How does a small helical protein hold on to a surface that is part oily and part charged? The target here, a bacterial AAA domain-containing protein, presents aromatic and aliphatic side chains, lysines and arginines, and exposed backbone, each with its own preference in a partner. We start from an 86-residue minibinder. All structures and outcomes below are computed, not measured in a lab.

Target sequence: MFKRQLKMDLPKHQSAFLWGARQTGKSSFLKSNYPKSIYYDLLDTHELARLSKAPYLLREEILAAPKEQIKKPIIIDEIQKIPELLNEIHWLIENSPAHFILCGSSARKLKTQSTNILGGRAWPFYFSL

Starting binder: NELEDLLDDVEFESFMLEVLRSPNMVNLFVKSNWRMHVEEYGDDSEKARKKFEKKMRKSLKKEEKDVEKELKETEKKRDEVRKKLQ

Predicted complex (target, then binder):
């Protein structure tokens, strides 16, 4: 698992999904490895409400951020809580240098029939322009 | 509790299905995985790309169908548990 993430150190503006069951240490791993990245925590009910009502704010905030800051990946934790953000994320990937780590989790472990796309515990997928 | 876990799983599985059904997201996945493939094997010819993409899209379509089946089962179980709590 972590050997794959080491190989994937997101060079050249690549984005990734990080999937896993809850309590697999994904949030701790991300905060340790990306301490200065912009971090949207969708378990925070204030953030959840804010971005649910106005998903376009993601785009506006990232476009206004200093360019040096968005060289690091933008982290959205629990992305499944606001699926509408995927449209804004896609636009940002296509129209700006922004790149993302999109984290999602469930109460049960992910199904073992999943390919590398969905992984067992926390397999990253890459996507880029 | 069982209902809360089922609601959480429905939310996650619905999101996964939405991602796998989004042409924009699928195209991003295919492009990203192709770049990783080229980095590992070195062959960036158009022929290699088309073969890789065809195989990848077929795999993603299979995954979509599997997630859809799983979501339907999770939704059914949620409804059964919810009915019992009424």
């Amino acid at each position: 698992m972590f050997k794959r993430q080491l190989k994937m150190d997101l060079p050249k503006h690549q984005s990734a999904f990080l999937w896993g069951a809850r309590q697999t240490g994904k949030s701790s791993f991300l905060k340790s490895n990306y301490p200065k990245s912009i971090y949207y925590d969708l378990l925070d009910t204030h953030e959840l409400a804010r971005l649910s009502k106005a998903p376009y704010l993601l785009r506006e905030e990232i476009l206004a951020a200093p360019k040096e800051q968005i060289k690091k990946p933008i982290i959205i934790d629990e992305i499944q809580k606001i699926p509408e953000l995927l449209n804004e994320i896609h636009w940002l990937i296509e129209n700006s240098p922004a790149h993302f780590i999109l984290c999602g989790s469930s109460a049960r472990k992910l199904k073992t029939q999943s390919t590398n796309i969905l992984g067992g515990r926390a397999w990253p997928f890459y996507f880029s322009l | 509790n069982e209902l809360e876990d089922l609601l959480d799983d429905v939310e996650f599985e619905s999101f996964m299905l939405e991602v796998l059904r989004s042409p924009n997201m699928v195209n991003l996945f295919v492009k990203s995985n192709w770049r990783m493939h080229v980095e590992e094997y070195g062959d960036d010819s158009e022929k290699a790309r088309k073969k890789f993409e065809k195989k990848m899209r077929k795999s993603l379509k299979k995954e979509e169908k599997d997630v859809e089946k799983e979501l339907k089962e999770t939704e059914k179980k949620r409804d059964e548990v919810r009915k019992k709590l009424q």

Mutations are always in the binder. Each variant is made from the running best and compared with it, beginning with the starting design.

What does F12T/E63H do? The binder's F12, in helix 1, rests against the target's W19 and S106, while E63, in helix 3, only grazes the target's T115.

Prediction: The pair is predicted to be harmful, and the starting design stays. The binder adopts a different pose, with T12 against the target's Q80 and H63 against its F127. Losing an aromatic partner for the tryptophan is a plausible cost, but the effects of the two mutations cannot be separated.

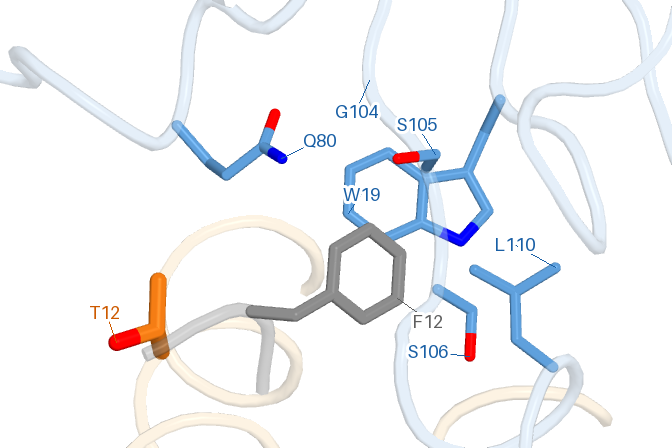
F12T near the target's W19, Q80 and S106, with the old side chain in gray, the new one in orange and target residues in blue. The close-ups each come from a single predicted structure, whose polar contacts are dashed; the discussion ignores those that don't recur across predictions.

How does F29M/S32G fare? Both positions lie in helix 2, where F29 has no stable contact with the target and S32 just brushes the target's Q14.

Prediction: This variant is predicted to be very helpful and becomes the running best. The pose shifts, and M29 meets the target's F127. The binder's M25 gains the target's F17 and F127, and its L28 forms a backbone-to-backbone hydrogen bond with the target's S128, although D9 loses some contact with the target's R108. A flexible methionine and a minimal glycine may let helix 2 settle closer, but the credit belongs to the pair.

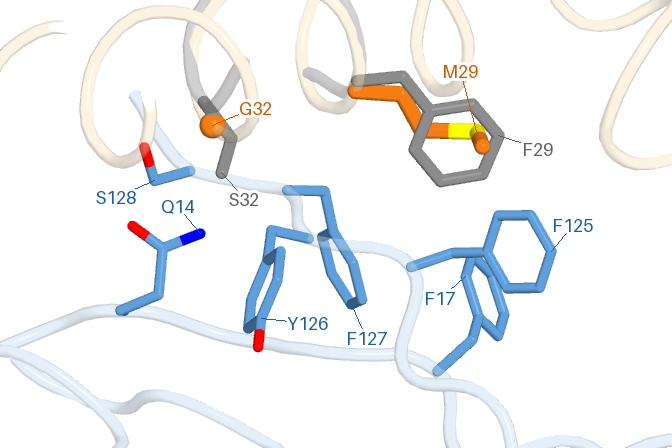
F29M/S32G beside the target's Q14, F17, Y126, F127 and S128.

Does E39D matter? The binder's E39, further along helix 2, makes only glancing contact with the target's P11.

Prediction: The mutation is predicted to be harmless, with no real gain either, so it is not kept. D39 has no lasting contact with the target. Shortening a peripheral side chain while keeping its charge probably leaves little to lose.

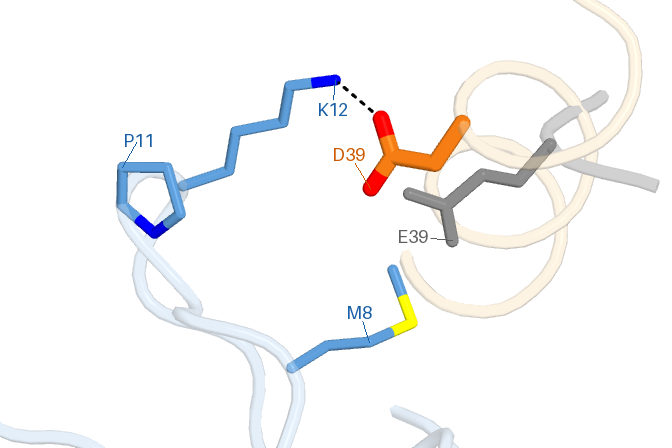
E39D near the target's M8, P11 and K12.

What happens with L28S? The binder's L28 lies against the target's H90, F127 and L129, and its backbone hydrogen-bonds to that of the target's S128.

Prediction: L28S is predicted to be harmful and is dropped. The backbone bond survives, but the side-chain packing disappears and the pose shifts. A new hydrogen bond from the binder's T74 to the target's R108 does not compensate. Serine is probably too small and polar to cover this patch.

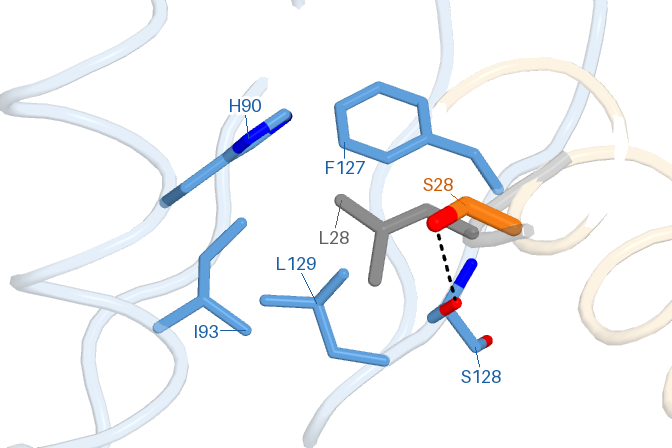
L28S among the target's H90, I93, F127, S128 and L129.

And L28F? It puts an aromatic ring in place of the same leucine, which touches the target's H90, F127 and L129.

Prediction: The ring is predicted to be harmless but no improvement, so leucine stays. F28 keeps those partners and the backbone bond, and also leans on the target's S128. Elsewhere the binder's D9 and K31 gain hydrogen bonds to target backbone, while its N24 leaves the target's H90. This position seems to need hydrophobic bulk more than an exact shape.

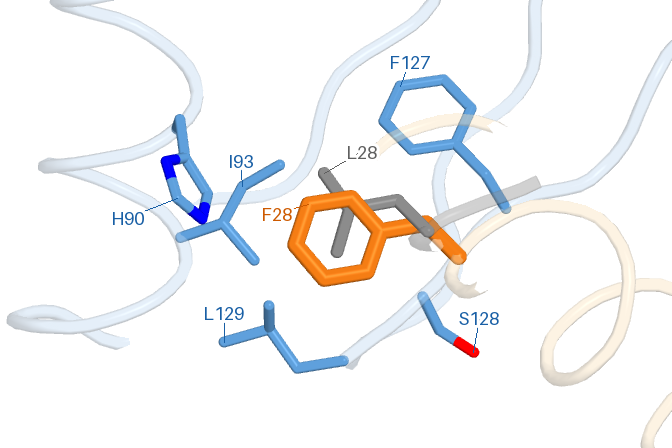
L28F with the target's H90, I93, F127, S128 and L129.

What follows from F15S? The binder's F15, in helix 1, nestles among the target's F17, I79, Q80, P83 and L86.

Prediction: Serine here is predicted to be very harmful, and the variant is discarded. The binder can no longer be placed with confidence, so there are no new contacts to read. The likely cause is that a small hydroxyl side chain leaves a largely nonpolar pocket unfilled.

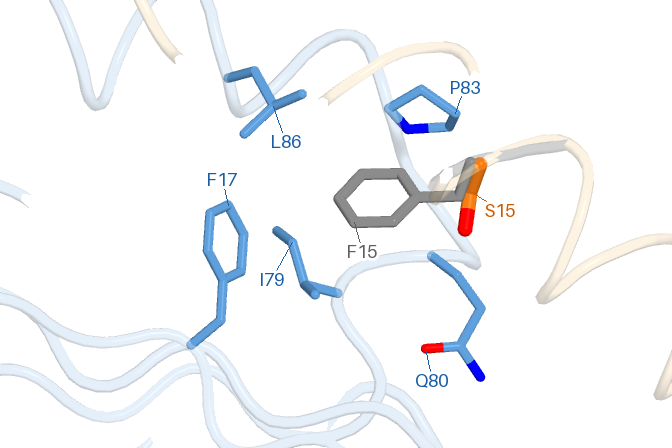
F15S, laid onto the earlier design's pose, with the target's F17, I79, Q80, P83 and L86.

What does M25F bring? The binder's M25, in helix 2, touches the target's F17, L86 and F127.

Prediction: M25F is predicted to be helpful and joins the running best. F25 keeps the methionine's partners and adds the target's H90. The binder's V19 now reaches the target's L86, and its D9 and T74 gain contact with the target's R108. A broad, rigid ring probably fills this aromatic-lined hollow more completely than a slender chain.

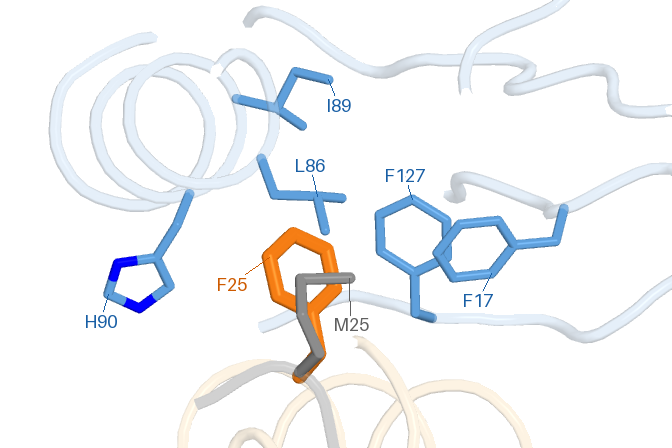
M25F amid the target's F17, L86, I89, H90 and F127.

How about M29V? The binder's M29 now lies against the target's F17 and F127.

Prediction: Valine is predicted to be harmful, so methionine remains. V29 holds on to the target's F127 and picks up F125, but loses F17. It may be too short to reach that ring, and its β-branched shape is less suited to a helix.

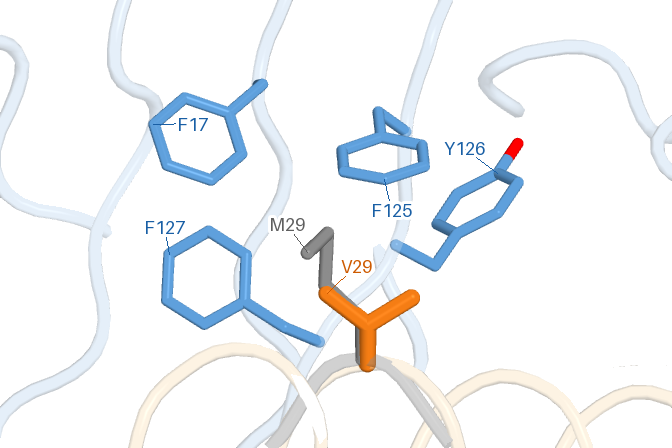
M29V next to the target's F17, F125, Y126 and F127.

What comes of D9E? The binder's D9, in helix 1, forms a salt bridge with the target's R108 and hydrogen-bonds to the backbone of A107 and R108 in the same loop.

Prediction: Although the charge is unchanged, the mutation is predicted to be harmful and is not kept. E9 only skims the loop, and the binder's D5, F12 and T74 lose contacts with the target's A107, L110 and R108, respectively. The extra methylene probably moves the carboxylate out of register with the backbone NH groups.

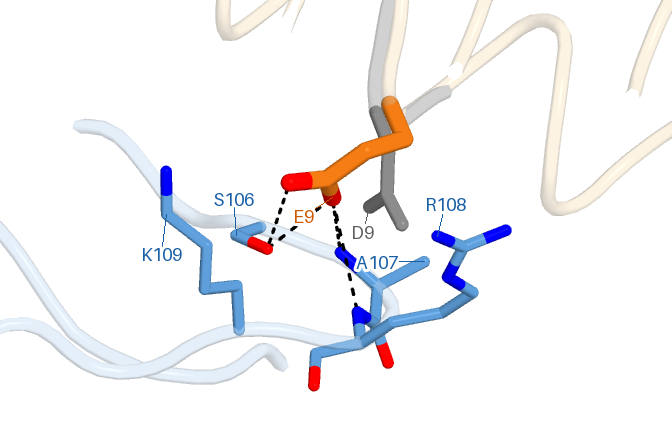
D9E at the target's S106, A107, R108 and K109.

What is the effect of G32E? The binder's G32 has no side chain and hydrogen-bonds to the target's Q14 through its backbone.

Prediction: G32E is predicted to be very harmful, and glycine stays. E32 contacts the target's Q14, Y126, F127 and S128, with hydrogen bonds to Q14 and the S128 backbone. Meanwhile the binder's L28 loses its own backbone bond to S128 and its packing against S128 and L129. The glutamate seems to wedge into a tight spot, making contacts at its neighbor's expense.

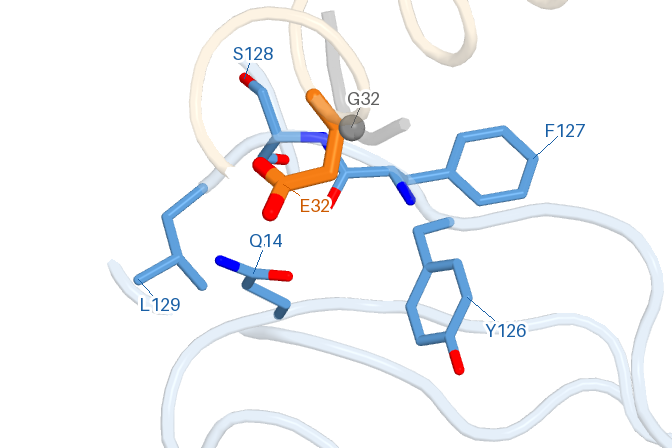
G32E beside the target's Q14, Y126, F127, S128 and L129.

Where does F15A/N33H lead? The binder's F15 sits in the pocket formed by the target's F17, I79, Q80, P83 and L86, and N33, in helix 2, hydrogen-bonds to the backbone of the target's Y126.

Prediction: Together these are predicted to be very harmful and are set aside. No reliable binding pose emerges. Removing the ring at position 15 could be enough, given the serine result, but the histidine's share is unknown.

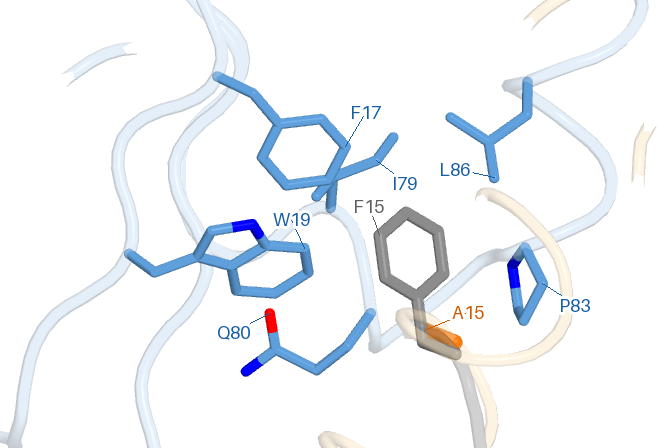
F15A with the target's F17, W19, I79, Q80, P83 and L86.

What does E13L change? The binder's E13, in helix 1, forms a salt bridge with the target's R108.

Prediction: Leucine is predicted to be helpful and is carried into the running best. L13 gives up the bridge and settles against the target's L110. In helix 3, the binder's V67 and E70 gain the target's T112 and L110, respectively, and back in helix 1, D5 pairs with the target's R22. With the binder's D9 already serving the target's R108, a nonpolar contact is probably worth more here than another acid.

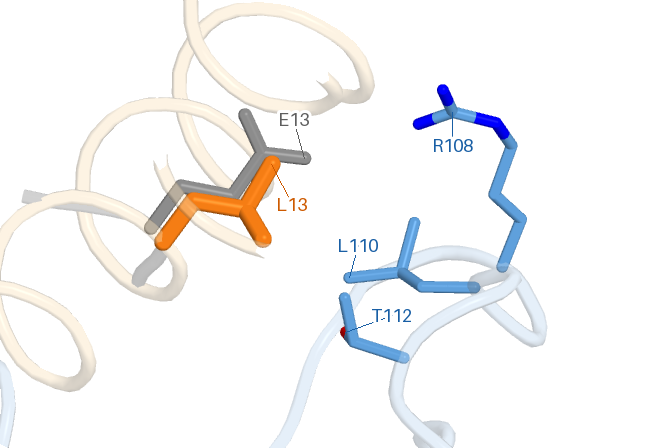
E13L near the target's R108, L110 and T112.

What about E11A? The binder's E11, also in helix 1, lies along the target's Q80 and K81 and forms a salt bridge with the lysine.

Prediction: This one is predicted to be very harmful, so glutamate is retained. A11 scarcely reaches the target's Q80, and the binder's V67 and E70 lose contacts with the target's T112. Unlike the bridge at position 13, this one is removed with nothing in its place, which may loosen the binder's seating as far away as helix 3.

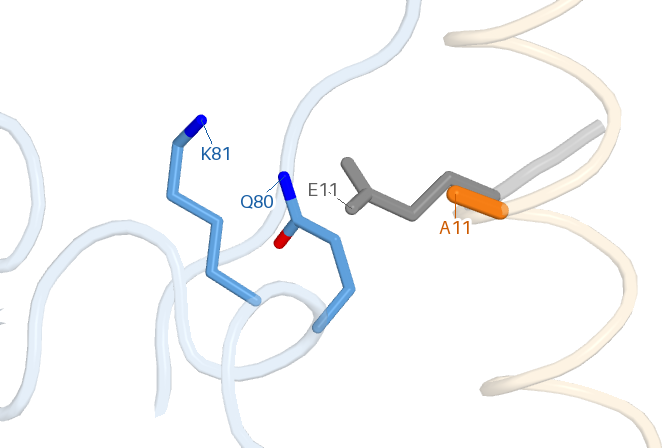
E11A facing the target's Q80 and K81.

How does F25D/M36L turn out? The binder's F25 is now surrounded by the target's F17, L86, I89, H90 and F127, while M36, also in helix 2, touches the target's P11, Q14 and Y126.

Prediction: The combination is predicted to be very harmful and is not adopted. It yields no trustworthy pose. Burying a carboxylate in a hydrophobic hollow is the natural suspect, though this variant cannot separate that from M36L.

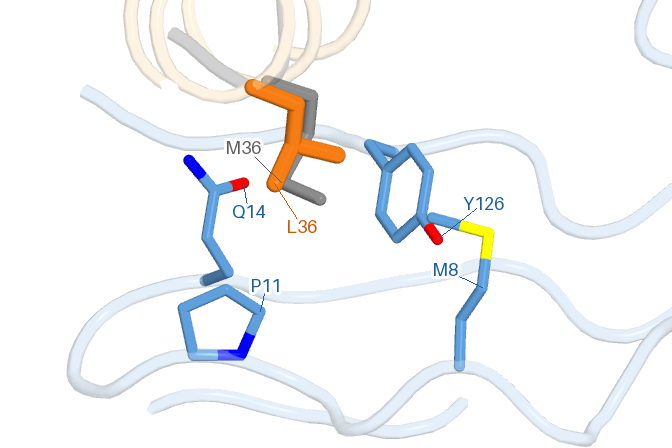
M36L, laid onto the earlier design's pose, with the target's M8, P11, Q14 and Y126.

What does F25A do on its own? It replaces the ring that touches the target's F17, L86, I89, H90 and F127 with a methyl group.

Prediction: Alanine is predicted to be very harmful, and F25 stays. A25 makes no steady contact, and the binder's V19 leaves the target's L86 for W19. New contacts from the binder's M29 and L60 to the target's F125 do not make up the loss. Being nonpolar is apparently not enough, since the ordering of alanine, methionine and phenylalanine suggests that the hollow must be filled.

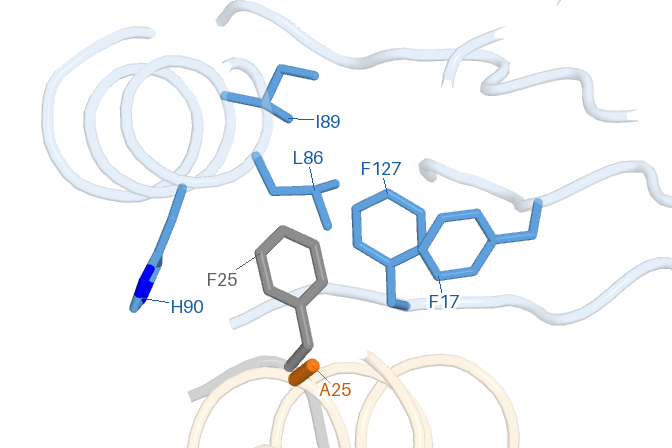
F25A among the target's F17, L86, I89, H90 and F127.

What results from F15K? Lysine replaces the binder's ring that sits among the target's F17, I79, Q80, P83 and L86.

Prediction: F15K is predicted to be very harmful and is left out. The binder's placement becomes uncertain. Lysine has length but lacks a flat aromatic face, and its charge is probably unwelcome in this mostly nonpolar pocket.

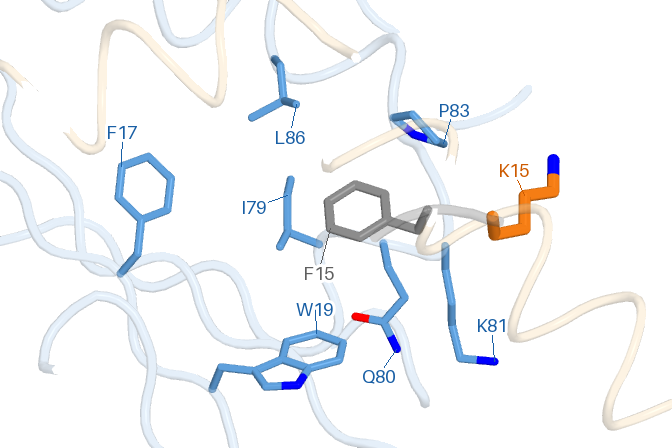
F15K, with the target's F17, W19, I79, Q80, K81, P83 and L86.

The best design overall carries E13L/M25F/F29M/S32G. It is predicted to bind far better than the starting design, and its interface is modelled with confidence.

Final binder: NELEDLLDDVEFLSFMLEVLRSPNFVNLMVKGNWRMHVEEYGDDSEKARKKFEKKMRKSLKKEEKDVEKELKETEKKRDEVRKKLQ

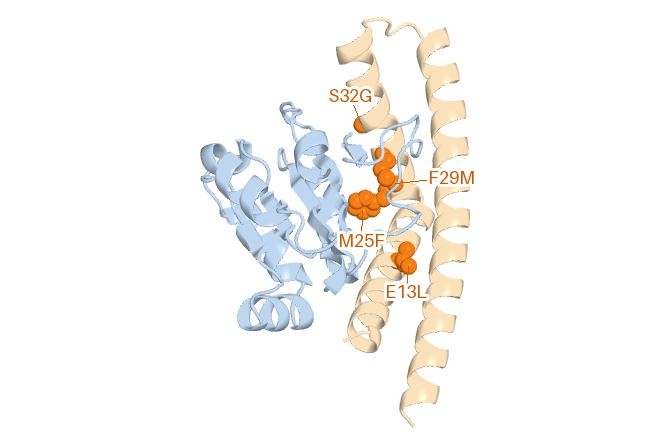
The whole final complex, with the target in pale blue, the binder in pale orange and the side chains that differ from the start as orange spheres.

So what does this target want? The predictions favor aromatic anchors at binder positions 15 and 25, on the hydrophobic surface around the target's F17 and L86. Around them, they favor leucine or phenylalanine at 28, methionine over valine at 29, and leucine at 13 against the target's L110. The binder's F12, against the target's W19, also looks worth keeping, though it was changed only as part of a pair.

Among polar contacts, the predictions favor glutamate at binder position 11 for the target's K81, and the shorter aspartate at 9 for the target's A107 and R108 loop. Glycine at 32 appears to leave room for the binder's backbone to pair with the target's S128, while position 39 takes either acid. The changes to avoid are small or charged residues at the anchors, serine at 28, a longer acid at 9, loss of the acid at 11, and a bulky, charged side chain at 32.